The binder covers a stretch of target surface where several proline-rich loops run beside two helices, mixing nonpolar patches with exposed arginines. The target is 2-amino-4-hydroxy-6-hydroxymethyldihydropteridine pyrophosphokinase from Minwuia, an enzyme of folate synthesis.

Target sequence: MIIIGLGANLPHPEHGAPARTLEAALDELALRGVGHSARSRWFASPPWPASLSGQPWYVNGAAALETALGPDELLRTLHEVEWAFGRVRTERWAPRRIDLDLIAFHGVSARACGEHGIAALPHPRMSERAFVLLPLKDIAPDWRHPVSGRHIDEMIAAADRCGVEPLEARVEKHLASGAAGS

The starting design is a 91-residue minibinder: MDFDELFRKLARLFPPSDIEFLLEALLFIDMLEAVRKNGGDDDSYDPGNITKKDVMEYANFMEKYAKKKGKDVEAFSKLLDKSMDEFFEDR

All structures and binding outcomes here are computed estimates, and none has been measured. Substitutions are always in the binder, and each variant is compared with the working design, the best so far.

How do D4I, L26V, D46K and E57L affect the favourability of binding? D4, in the first helix, hydrogen bonds to target H174 and S177. L26, in the second, rests against target R170 and H174, while E57, in the third, touches target W93. Loop residue D46 has no steady partner. Predicted favourability goes down. The variant cannot be placed reliably on the target, so no single substitution can be blamed.

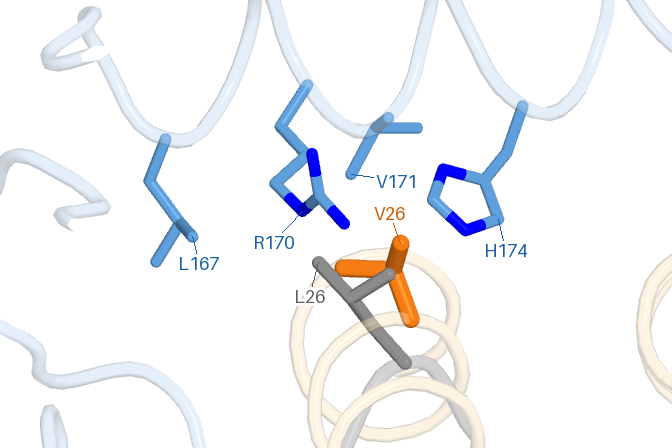
L26V beside target R170, V171 and H174, with the old side chain gray, the new one orange and target residues blue. The close-ups each come from a single predicted structure, whose polar contacts are dashed; only those that persist from model to model count as bonds in the text.

What is the net effect of E20Y, E24I, A34V and G48Y? In the second helix, E20 touches target R20, E24 forms a salt bridge with it and hydrogen bonds to the A17 backbone, and A34 meets target G54 and Q55. Loop residue G48 grazes target Q55 and R96. The prediction is a large net loss, with no dependable bound structure. Removing the acids beside an arginine may contribute.

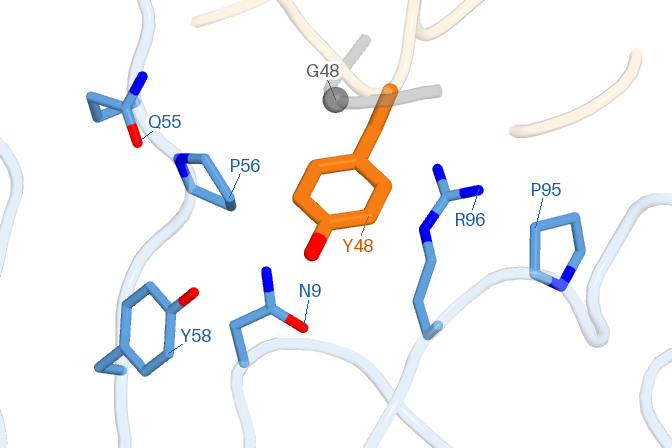
G48Y near target N9, Q55, P56 and R96.

Assume E20Y, M31V and G48Q are introduced, altering the residue against target R20, the methionine against target P11 and the loop glycine. Is binding predicted to drop? Yes, sharply, and again the placement is uncertain. This variant and the previous one both replace E20 and G48, so either could matter.

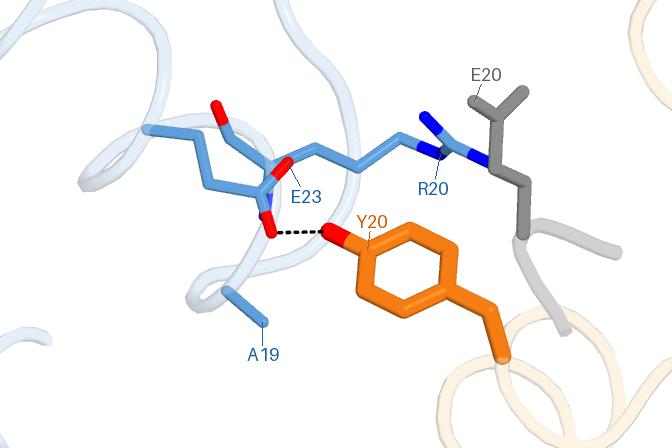
E20Y near target A19, R20 and E23.

How does binding respond to E20Q, D54L and Y65W? E20 and Y65 both touch target R20, while D54, in the third helix, forms salt bridges with target R92 and R96. It is predicted to become less favourable. No trustworthy complex emerges, but losing negative charge opposite arginines is a plausible cost.

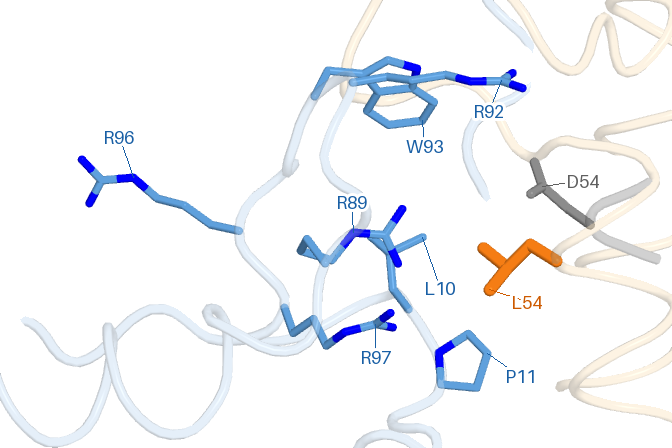
D54L near target R92, W93 and R96.

What is the net result of L26M, D30R and K53D? L26 lies against target R170 and H174, D30 pairs with that same arginine, and K53 has no lasting contact. A large loss in binding is predicted. The binder's position is unresolved, though D30R would plausibly replace attraction to R170 with repulsion.

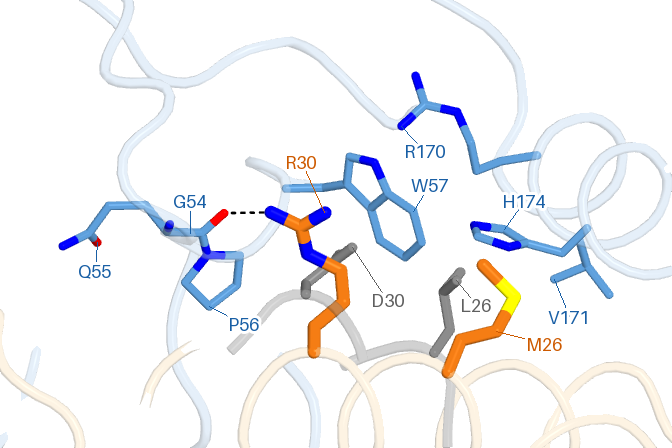
L26M and D30R near target W57, R170 and H174.

Suppose L26Q, K37R and P47V are made. Besides the leucine against target R170 and H174, they alter K37, which brushes target G54, and P47, whose backbone hydrogen bonds to target R96. Does predicted binding fall? Yes, steeply, with no reliable placement. Glutamine may suit a partly nonpolar site poorly, but its effect is not isolated.

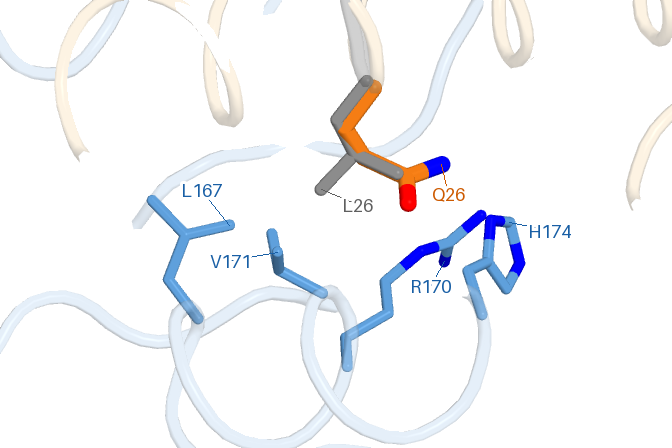
L26Q near target L167, R170, V171 and H174.

What do P16K, L23E and I50P do to the favourability of binding? P16 sits in a loop with no steady partner, L23 touches target L167 from the second helix, and loop residue I50 leans on target P56. Predicted favourability rises greatly, and this becomes the working design.

The binder shifts. E23 keeps the L167 contact and adds a salt bridge to target R20, while P50 nestles against target L10 and P56. K16 has no steady partner either. Elsewhere, L26 reaches target V171 and the G48 backbone hydrogen bonds to target N9, though D4 loses its hydrogen bonds. The charge pair and a stiffer loop are likely contributors, but cannot be separated here.

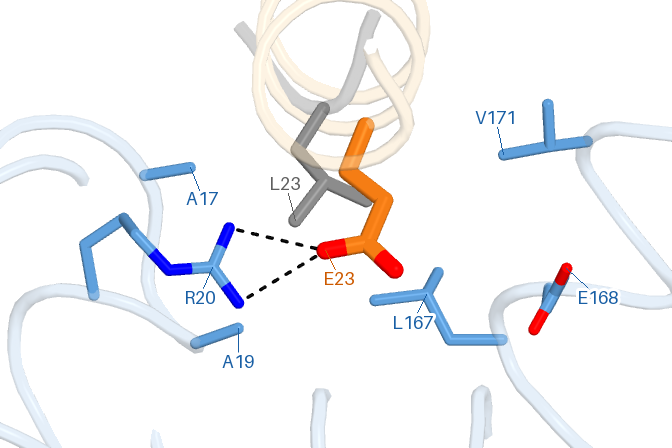
L23E near target R20, L167 and V171.

What is the net effect of adding R8Q, I19Q, S44G and Y58Q? R8 touches target G178, I19 meets target E168, Y58 covers target P11 and G16, and S44 has no regular contact. A net gain is predicted, and all four are carried forward.

Q8 hydrogen bonds to the backbone of target H174 and L175, Q19 only skims the target, Q58 retains P11, and G44 remains free. Binder D46 and N49 gain hydrogen bonds to target Q55. Glutamine's amide suits exposed backbone, which may explain part of the gain.

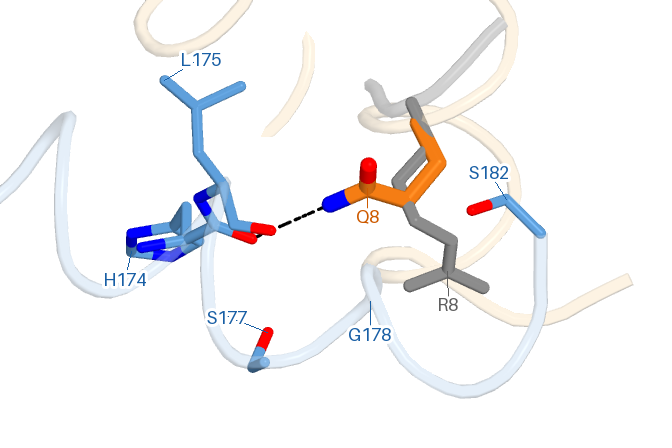
R8Q near target H174, L175 and G178.

Assume L27S is introduced alone, replacing a second-helix leucine that lies against target P11, A17 and P18. Is binding expected to drop? No, it is predicted to rise, and S27 joins the working design.

Serine keeps only A17, and N49 loses its bond to target Q55, but D30 now reaches target W57 and E57 meets target P13. The smaller side chain probably lets its neighbours settle closer.

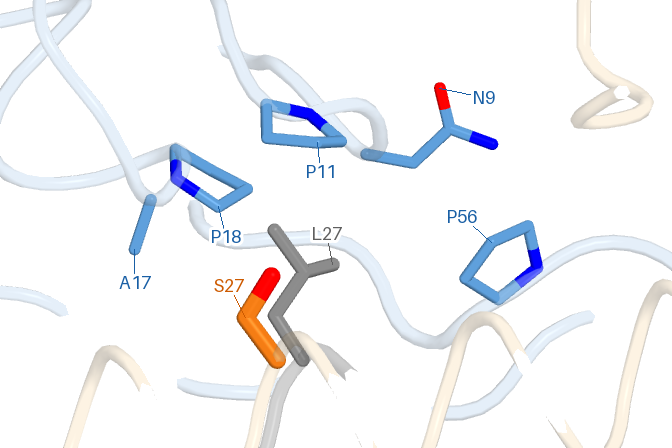
L27S near target P11, A17 and P18.

How is favourability affected by E23L, P50V, Q58Y and F61L? E23 pairs with target R20, P50 touches target L10 and P56, Q58 meets target P11, and F61 lies along target E14, H15 and G16. It goes down in the prediction.

L23 cannot make the salt bridge, V50 loses L10, Y58 keeps P11, and L61 moves to target P13. The bond from G48 to target N9 also goes. D4 recovers its hydrogen bonds, apparently without making up the difference.

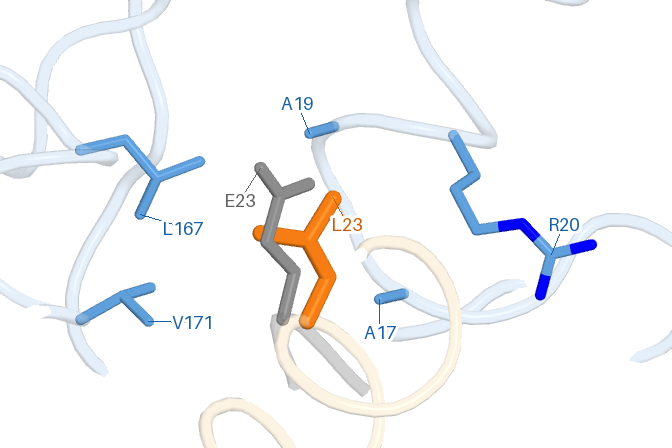
E23L near target R20 and L167.

Where do D4P, D30H and N38Q leave binding overall? D4 now only grazes target H174, D30 touches target P56 and W57 while pairing with R170, and N38 hydrogen bonds to the target's G54 backbone. The computed result is a net loss.

Q38 preserves the hydrogen bond and P4 has no steady contact. H30 loses the salt bridge and scarcely reaches P56 or W57, making it the likeliest cause.

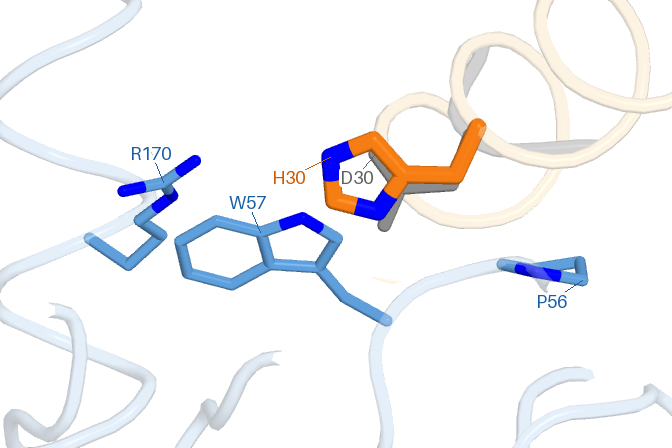
D30H near target P56, W57 and R170.

Suppose E23D, N38I and Q58R replace the residues that engage target R20 and L167, the G54 backbone, and P11, respectively. Is binding predicted to weaken? Yes, it is.

D23 keeps the salt bridge but loses L167, I38 touches G54 without a hydrogen bond, and R58 still meets P11. Charge alone may be insufficient at position 23, though the lost hydrogen bond could equally be responsible.

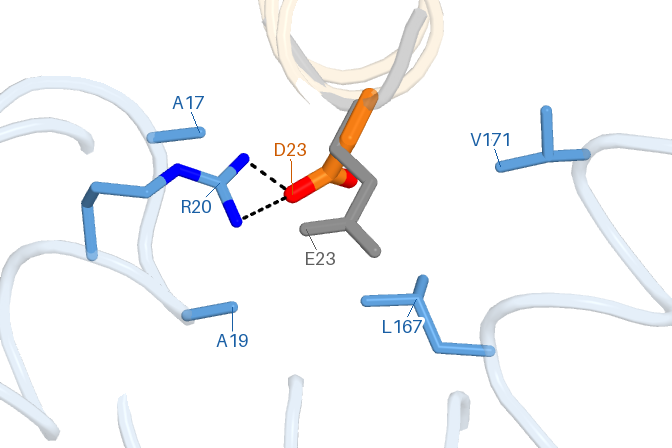
E23D near target R20 and L167.

How does favourability change with D30M, N49T and D54W? D30 pairs with target R170, D54 now pairs with target R87, and N49 lightly brushes target G54, Q55 and R87. Predicted favourability falls a long way.

M30 touches target W57, W54 finds target P11, and T49 has no steady partner. Both salt bridges vanish, as does the bond from G48 to target N9. Nonpolar bulk seems a poor exchange for these acids.

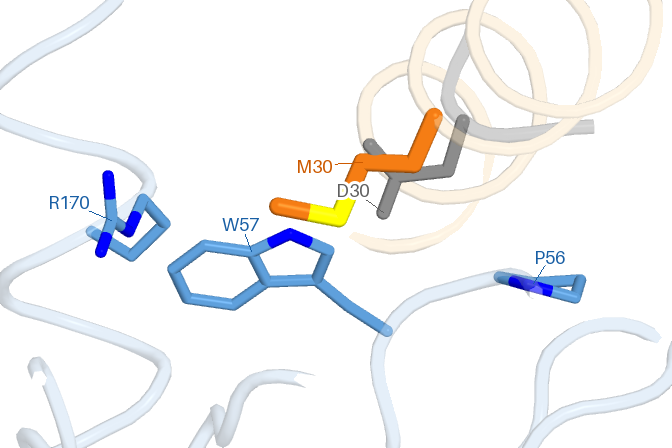
D30M near target P56, W57 and R170.

What is the net effect of A11T, N49Q, P50L and E57L? A11 and N49 make only glancing contacts, around target L175 and Q55 respectively. P50 sits against target L10 and P56, and E57 against target P13. The model predicts a net loss.

T11 and Q49 remain marginal, and L57 hardly reaches P13. L50 keeps both partners, yet G48 loses target N9 and D54 loses target R87. Proline may therefore matter for the loop's shape as well as its contacts.

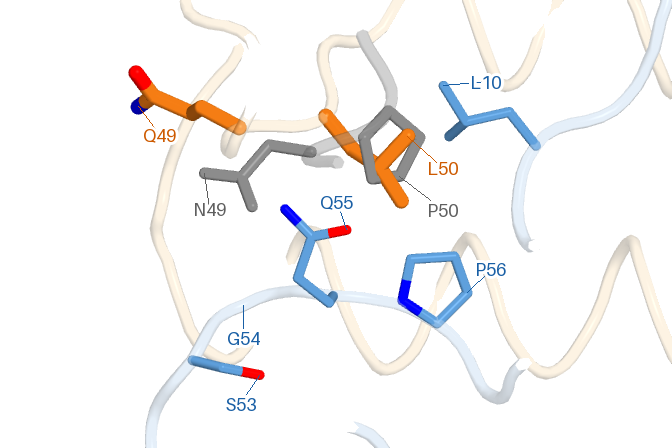
P50L and N49Q near target L10, Q55 and P56.

Assume E23L, E24G and G48P are made. E23 pairs with target R20, E24 lies over target G16 and hydrogen bonds to the A17 backbone, and G48 bonds to target N9. Is binding predicted to drop? Yes, by a wide margin.

L23 keeps only target L167, G24 retains just a faint touch on A17, and P48 trades N9 for target Q55 and P95. Polar anchors are lost in separate places, and glycine may also loosen the helix.

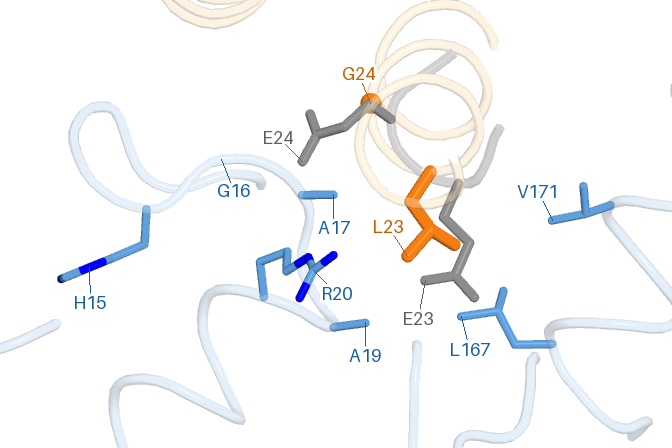
E23L and E24G near target G16, A17, R20 and L167.

How do A34T, N38L, N49L and F61P affect favourability? A34 fits against target Q55 and P56, N38 bonds to target G54, N49 skims the same loop, and F61 covers target E14 through G16. It is predicted to go down sharply.

The binder shifts, detaching G48 and P50 from their partners. T34 keeps P56, L38 loses steady contact, L49 grazes target R92 and W93, and P61 meets target P13 and G16. Proline may distort the third helix, although any of these substitutions could contribute.

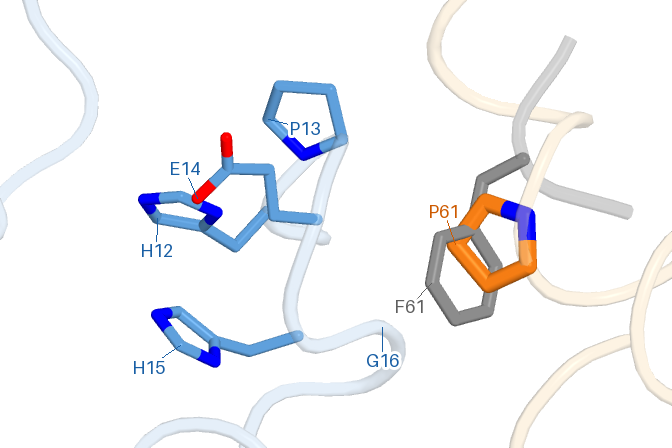
F61P near target P13, E14, H15 and G16.

What is the net effect of R91Q, at the binder's C-terminus, where arginine makes no steady target contact? Essentially none is predicted, and the working design stays as it is. Glutamine also lacks a partner, as expected away from the interface.

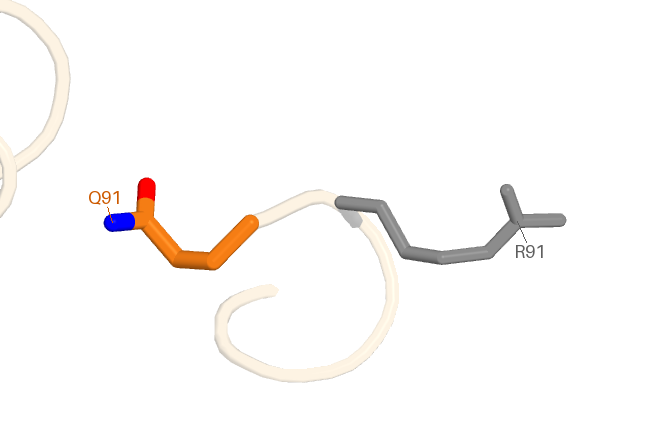
R91Q, with no target residue close enough to draw.

The best design overall carries R8Q, P16K, I19Q, L23E, L27S, S44G, I50P and Y58Q. It has a confidently modelled interface and is predicted to bind far better than the starting design.

Final sequence: MDFDELFQKLARLFPKSDQEFLEEALSFIDMLEAVRKNGGDDDGYDPGNPTKKDVMEQANFMEKYAKKKGKDVEAFSKLLDKSMDEFFEDR

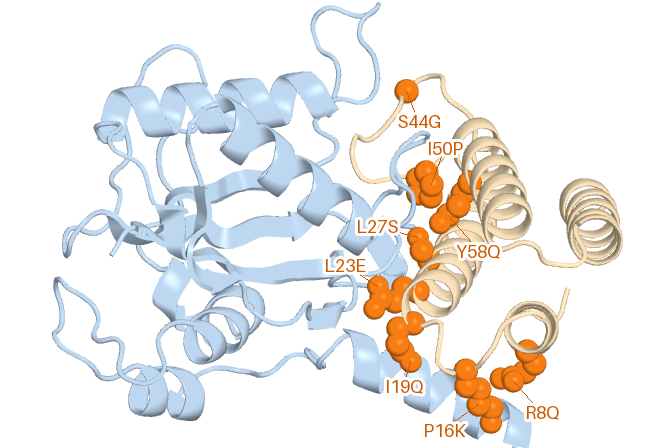
The final complex, with the target pale blue, the binder pale orange and side chains that differ from the start as orange spheres.

For this target, the predictions favor binder acids facing its arginines: E23 at R20, D30 at R170 and D54 at R87. Glutamate at position 23 also reaches target L167. Binder F7, L22 and L26 supply nonpolar cover for the target helix bearing V171, H174 and L175, while Q8, E24 and N38 offer polar groups to exposed target backbone.

Against the target's loops, the predictions favor a small serine at binder position 27, the only gain traced to a single substitution. They also favor glycine at 48 beside target N9, proline at 50 against target L10 and P56, and phenylalanine at 61 along target E14 through G16, although these were only changed in combination. The changes to avoid, by the same predictions, are removing the paired acids, restoring leucine's bulk at 27, replacing G48 or P50, and putting proline at 61 in the third helix.